Engineer: An isoleucine near the target's C-terminus lies against two helices of our 94-residue minibinder. The target is a Spx/MgsR family transcriptional regulator from Bacillota.

Its sequence is: MKIFYDYPNCTTCKRAKNFLKEHSIEFEERNLKDVNLSKKEIKDVLGNRAPKNLFNTSGKTYRDMNLKVTLKNLSFDEAVDLLAKNSSLIKRPVFIDNENKIFLIGFKENEWQILIK

The starting binder is: SRDIERAVRELIPGGRFMRAVAVVVGNVMGGNLQAAVNYVLKNFPRREHPLMIEITREIIKLVPEGREGGWSRREFLRRLRRLLRRIRRLILAR

The predicted pose of the binder on its target:
Amino acid sequence: MKIFYDYPNCTTCKRAKNFLKEHSIEFEERNLKDVNLSKKEIKDVLGNRAPKNLFNTSGKTYRDMNLKVTLKNLSFDEAVDLLAKNSSLIKRPVFIDNENKIFLIGFKENEWQILIK
Amino acid sequence: SRDIERAVRELIPGGRFMRAVAVVVGNVMGGNLQAAVNYVLKNFPRREHPLMIEITREIIKLVPEGREGGWSRREFLRRLRRLLRRIRRLILAR
């Protein structure tokens, strides 16, 4: 099963969803306003990348929590925990295909070519 | 890693394919799928993108799921060599 995490009023998410539909890629849609990613999903999506790569650094919650200054002081596990508890901090969209081990953060049409057979 | 680079040099035809496979393996193992795909799209003509994307997808499947249940280094290298032989066949057959 393929999972597409999006957020309301997200133009990038709309472009990504249209890409998936245009190429007949099936997915379960989940709204980050309603659900959180699990710690396992966050770790899988990050792979070996630093947690900053999944933070929505331009968002209000990121600013309100002063994360530009404080994020570097968090351990990996603390950052993952923060992302798991605060979906508004998560960069969107997020696409997860566990069967094929494909984990995508944000919509980059070139990168998303990996999904086309 | 030197073992991975050696395997790629031994099994993949020299030149652009060998370099691309090495770059893709390194980036996929490092968790940077974007860099792997961007390299392929930048360094190969459009007619060869389907082959290179297929090769990239096969390499992605090789990487152990998460940190749990990962393979030993010896098991990884054995499976990597088997995959590289398959990739060589795809390259030579085109």

Analyst: That is target Ile114. All structures and binding effects here are predicted from computer models rather than measured. Each mutant is compared with the template, the best design so far, and only improvements carry forward.

Engineer: Binder Leu41, in helix 3, rests on target Asn110. Would Leu41 to Glu be expected to raise or lower binding?

Analyst: Lower it, most likely. No reliable bound arrangement emerges, perhaps because a charge suits this contact poorly.

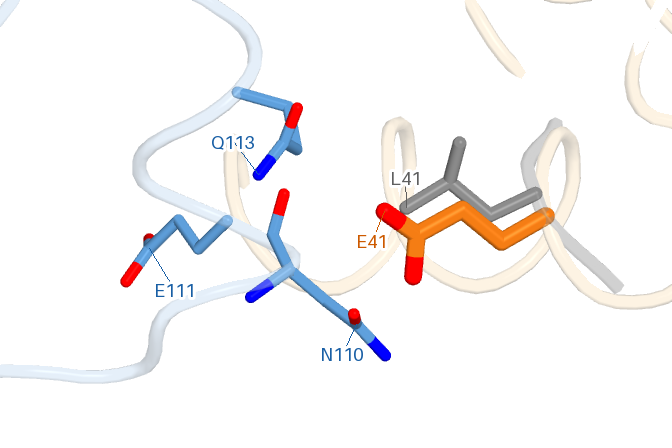
Leu41 to Glu is overlaid on the template's pose near target Asn110, with the old side chain gray, the new orange and target residues blue. Only one of the repeated predictions is pictured each time, with dashes for its possible hydrogen bonds; only those that persist from model to model count as bonds in the text.

Engineer: Binder Gln34, in helix 3, touches target Glu111. What is your verdict on Gln34 to Glu?

Analyst: Very favourable; predicted binding rises sharply, making this the template. Glu34 keeps that contact and adds a salt bridge to target Lys108, the likely source of the gain.

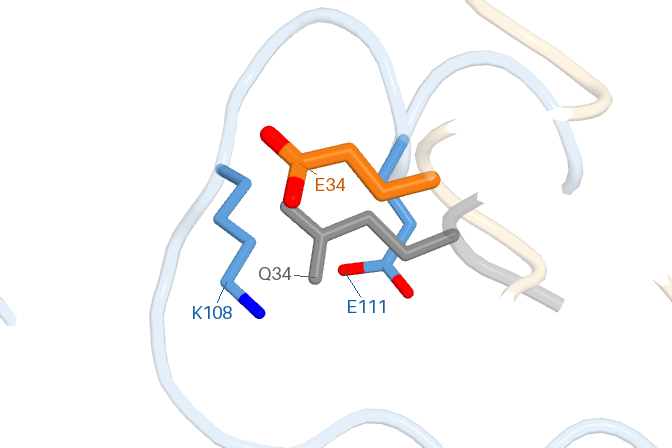
Gln34 to Glu is shown with target Lys108 and Glu111.

Engineer: Neighbouring binder Leu33 meets target Glu111 and Ile114. Does Leu33 to Val tend to improve or spoil binding?

Analyst: It is predicted to spoil it badly. Despite new contacts elsewhere with target Lys101, valine loses Ile114, probably because it is too short.

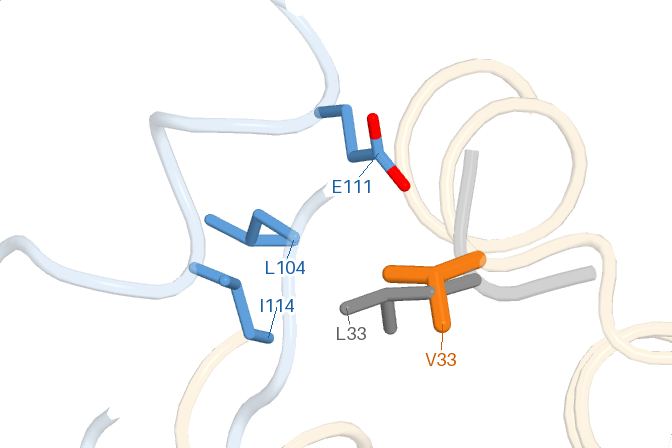
Leu33 to Val is shown with target Glu111 and Ile114.

Engineer: Binder Ile60, in helix 4, lies against target Lys101 and Ile114. Is Ile60 to Val stronger or weaker?

Analyst: Stronger in the model, so it becomes the template. Valine only grazes target Lys101 and Ile102, but binder Pro64 and Glu68 now engage Lys101, and binder Arg67 reaches target Gly47. A smaller side chain may let that stretch settle closer.

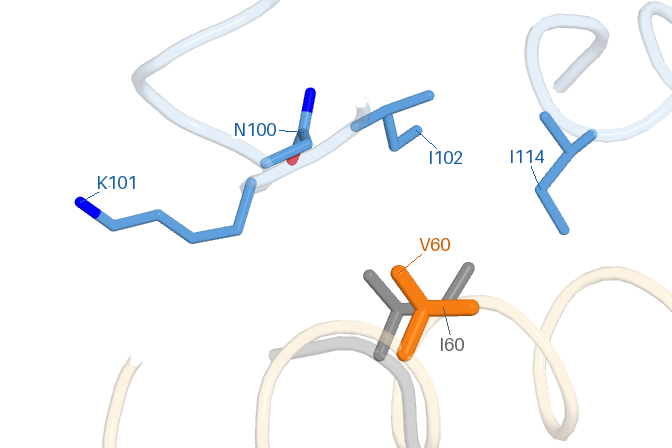
Ile60 to Val is shown with target Lys101, Ile102 and Ile114.

Engineer: In helix 4, binder Ile53 touches target Ile114, while binder Arg57 contacts target Ile102 and Ile114 and hydrogen-bonds to the backbone of Ile114 and Ile116. How does Ile53 to Arg with Arg57 to Val change binding?

Analyst: It severely erodes predicted binding. Arg53 bonds to the target backbone at Ile116 and Lys117, while Val57 touches target Asn100 and Ile114. Losing Arg57's bonds and binder Glu68's salt bridge may outweigh this, though neither mutation can be blamed alone.

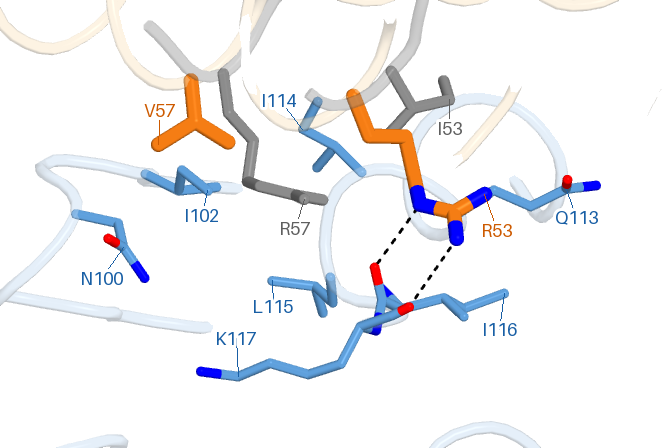
Ile53 to Arg and Arg57 to Val are shown with target Ile114, Ile116 and Lys117.

Engineer: Would Arg57 to Trp alone, replacing that backbone-bonding binder residue, raise or lower binding?

Analyst: Lower it greatly, the model predicts, with no convincing docking. A rigid ring probably cannot reproduce the hydrogen bonds from arginine's tip.

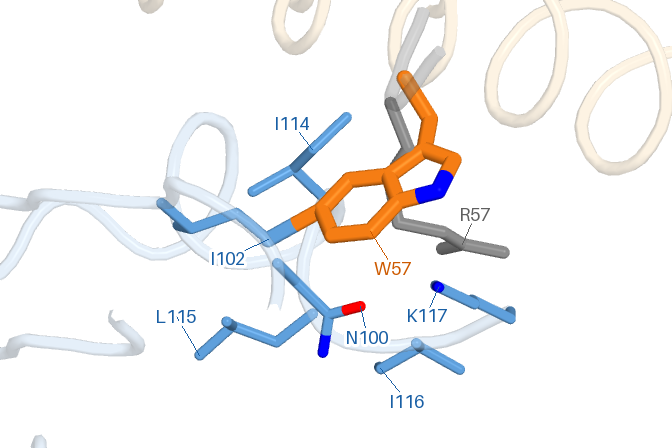
Arg57 to Trp is shown with target Ile102, Ile114 and Ile116.

Engineer: Binder Leu33 now touches just target Glu111. What is the verdict on Leu33 to Ile?

Analyst: Unfavourable; computed binding goes down. That contact survives, but binder Ile53 loses target Ile114. Branching nearer the backbone may shift how the helices sit.

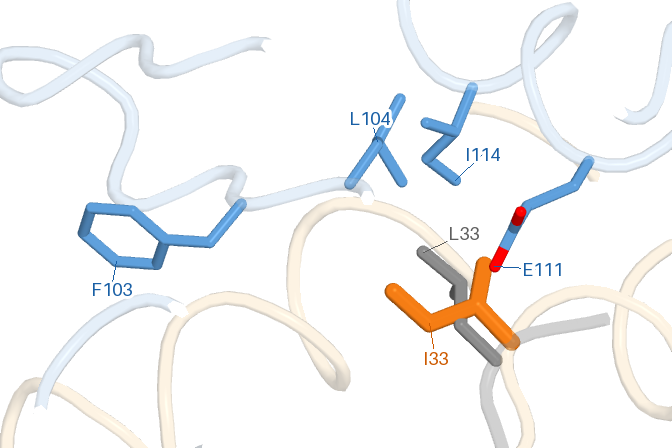
Leu33 to Ile is shown with target Glu111 and Ile114.

Engineer: Does binder Arg57 to Asp, at the contact with the target backbone, improve or spoil binding?

Analyst: It is expected to spoil it severely, and the binder's placement becomes uncertain. Aspartate is short and cannot donate hydrogen bonds to backbone carbonyls, which likely matters here.

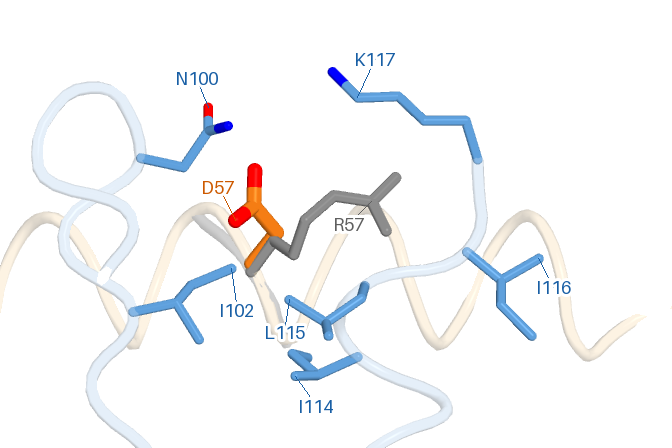
Arg57 to Asp is overlaid on the template's pose near target Ile114 and Ile116.

Engineer: Binder Glu68, in helix 4, forms a salt bridge with target Lys101 but sits near the like-charged target Asp44. Is Glu68 to Tyr stronger or weaker?

Analyst: Weaker, by prediction. Tyrosine finds no lasting partner, and binder Arg67 loses target Gly47. The bridge seems worth more than relief from repulsion.

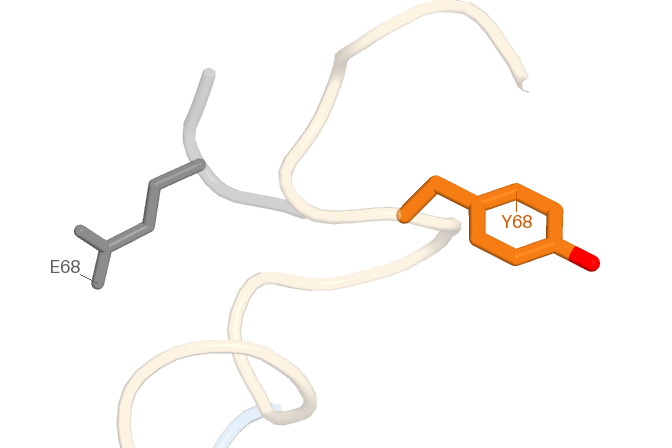
Glu68 to Tyr is shown with the template overlaid on the mutant's pose and no target residue close enough to draw.

Engineer: Binder Val37, in helix 3, sits against target Glu111. Briefly, what does Val37 to Tyr do?

Analyst: It sharply erodes modelled binding, leaving no dependable complex. There is probably too little room for the ring.

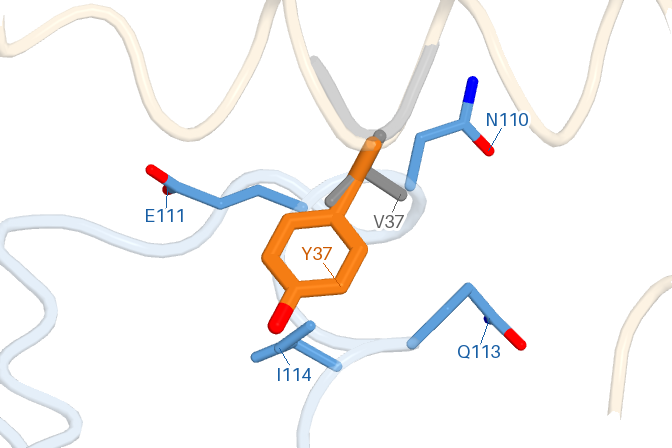
Val37 to Tyr is overlaid on the template's pose near target Asn110, Glu111 and Ile114.

Engineer: Binder Glu34 pairs with target Lys108 and touches Glu111. Would Glu34 to Ile raise or lower binding?

Analyst: The prediction is lower. Isoleucine touches both, plus target Asn110, but forms no salt bridge, and binder Lys61 loses target Asn100. As with glutamine, the missing charge is the likely cost.

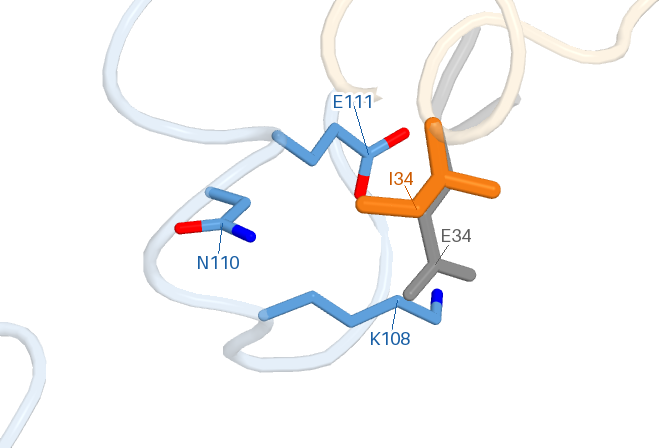
Glu34 to Ile is shown with target Lys108, Asn110 and Glu111.

Engineer: Besides its hydrogen bonds, binder Arg57 leans on the hydrophobic target residues Ile102 and Ile114. How do you judge Arg57 to Ile?

Analyst: Very unfavourable; predicted binding drops steeply, with no trustworthy placement. Hydrophobicity alone apparently cannot replace arginine's reach and bonding.

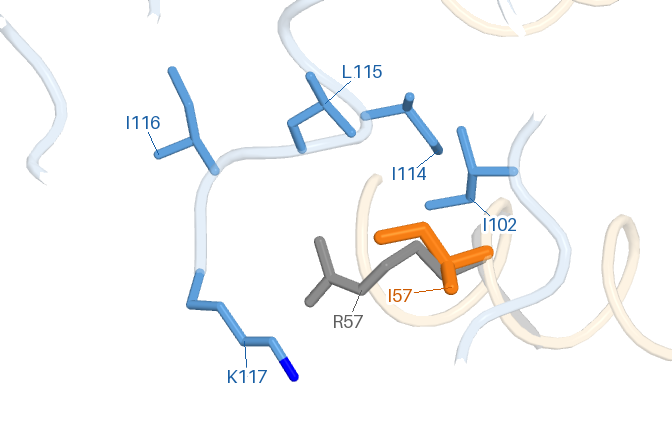
Arg57 to Ile is overlaid on the template's pose near target Ile102 and Ile114.

Engineer: Binder Asn38, in helix 3, hydrogen-bonds to target Asn110, and binder Ile53 touches target Ile114. Does Asn38 to Ser with Ile53 to Leu improve or spoil binding?

Analyst: It is predicted to improve it, and both enter the template. Serine keeps the bond, while leucine brushes target Gln113, Ile114 and Ile116. Binder Leu41 gains target Gln113, and binder Arg57 gains target Lys117. The fit may be closer, but the credit cannot be divided.

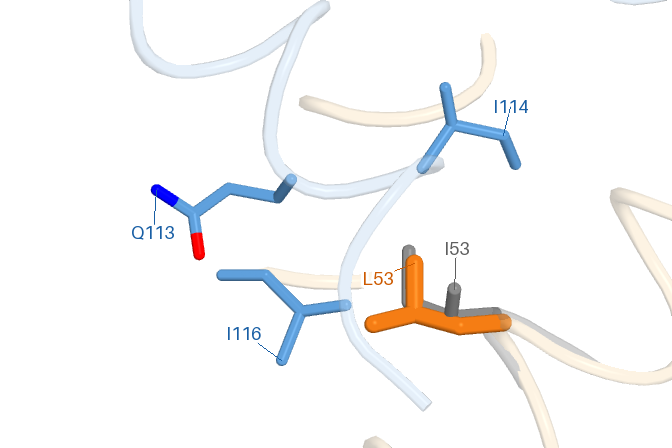
Ile53 to Leu is shown with target Gln113, Ile114 and Ile116.

Engineer: Binder Val60 just skims target Lys101 and Ile102. Is Val60 to Tyr stronger or weaker?

Analyst: Far weaker in the model. Tyrosine meets target Ile102 and bonds to the backbone of Phe103, but binder Arg57 loses target Lys117 and binder Pro64 loses target Lys101. Its bulk may prop the helix away.

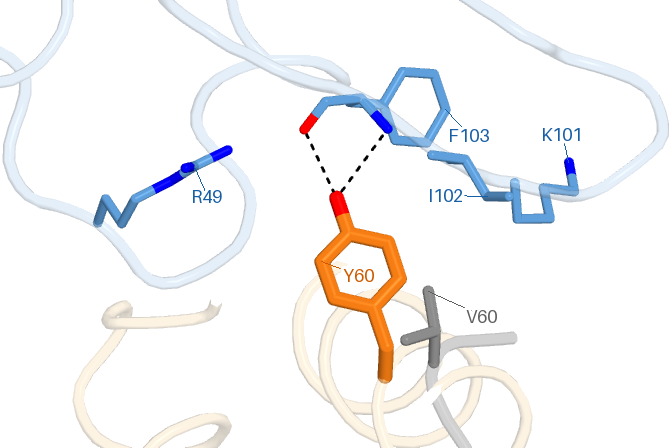
Val60 to Tyr is shown with target Lys101, Ile102 and Phe103.

Engineer: Binder Lys61, in helix 4, lies along target Asn100 and Lys101. How does Lys61 to Gln change binding?

Analyst: It erodes predicted binding. Glutamine touches the same residues, so the contacts do not explain why.

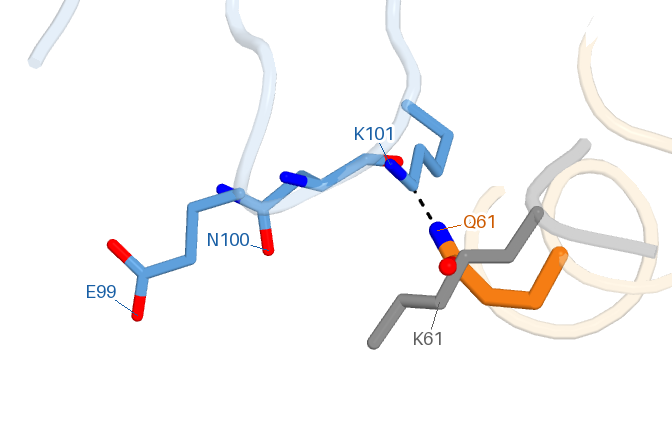
Lys61 to Gln is shown with target Glu99, Asn100 and Lys101.

Engineer: Binder Arg57 bonds to the target backbone, and binder Glu68 pairs with target Lys101. Would Arg57 to Glu with Glu68 to Asp be expected to raise or lower binding?

Analyst: Lower it greatly, most likely. No clear binding mode remains. That fits the other Arg57 replacements, though the shorter acid at 68 could contribute.

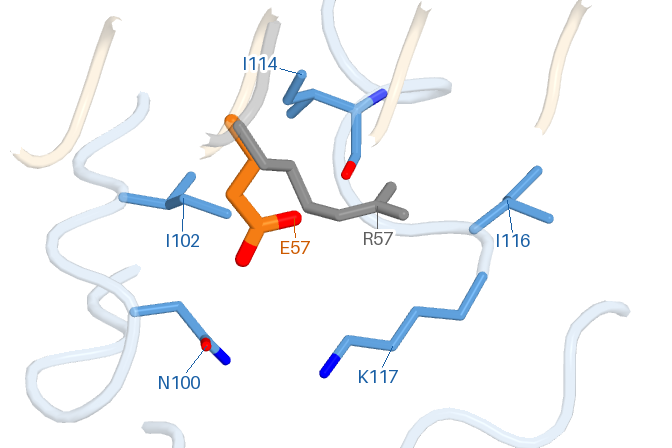
Arg57 to Glu is overlaid on the template's pose near target Ile114, Ile116 and Lys117.

Engineer: Binder Arg67, in helix 4, rests on Gly47 in a target loop. Your verdict on Arg67 to Asn?

Analyst: Unfavourable; computed binding falls. Asparagine only grazes target Asn48, and binder Arg57 loses target Ile102. Length probably helps span this gap.

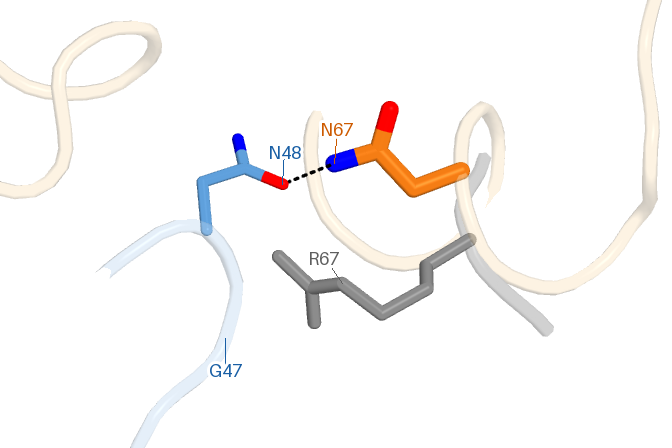
Arg67 to Asn is shown with target Gly47 and Asn48.

Engineer: Binder Leu53 lightly contacts target Gln113, Ile114 and Ile116. Does Leu53 to His improve or spoil binding?

Analyst: It is predicted to spoil it badly. Histidine holds no stable contact. Binder Arg46 gains target Gln113 and Ile116, but binder Val37, Thr56 and Arg57 all lose packing. A polar ring may suit this hydrophobic patch poorly.

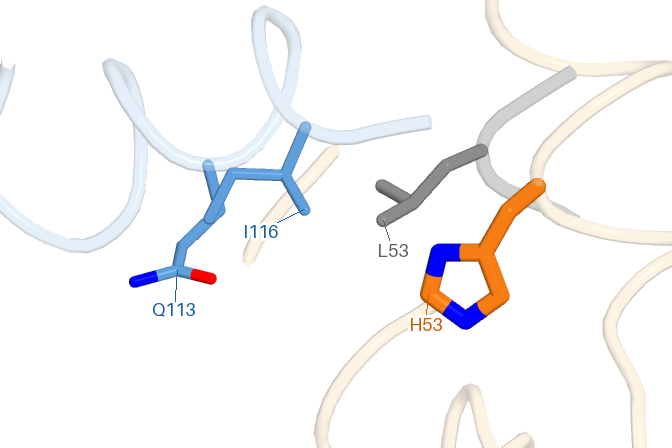
Leu53 to His is shown with target Gln113 and Ile116.

Engineer: Which design comes out best overall?

Analyst: The one carrying Gln34 to Glu, Asn38 to Ser, Ile53 to Leu and Ile60 to Val. It is predicted to bind far better than the start, with a confidently modelled interface.

Its sequence is: SRDIERAVRELIPGGRFMRAVAVVVGNVMGGNLEAAVSYVLKNFPRREHPLMLEITREIVKLVPEGREGGWSRREFLRRLRRLLRRIRRLILAR

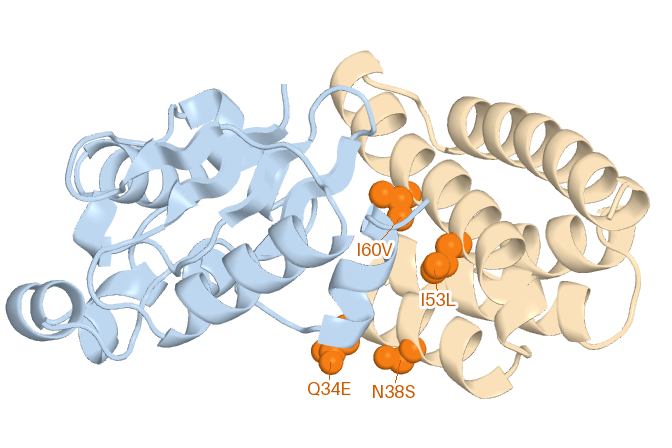
The final complex is shown with the target pale blue, the binder pale orange and side chains that differ from the start as orange spheres.

Engineer: So what does this target want from a binder?

Analyst: The predictions favour arginine at binder position 57, lying against target Ile102 and Ile114 and bonding to the backbone of Ile114 and Ile116. Around it they favour aliphatic side chains of the right size: leucine at 33, 41 and 53, and valine at 37 and 60. Leu53 is supported together with Ser38, which bonds to target Asn110.

At the edges, they favour binder Glu68 opposite target Lys101 and binder Glu34 opposite target Lys108, although the final model shows that second pair touching without a salt bridge. Long, basic Lys61 and Arg67 on the binder reach the target's loops. The predictions argue against replacing Arg57, removing those edge charges, shortening Leu33, putting an acid at 41, or placing bulky rings at 37, 53 or 60.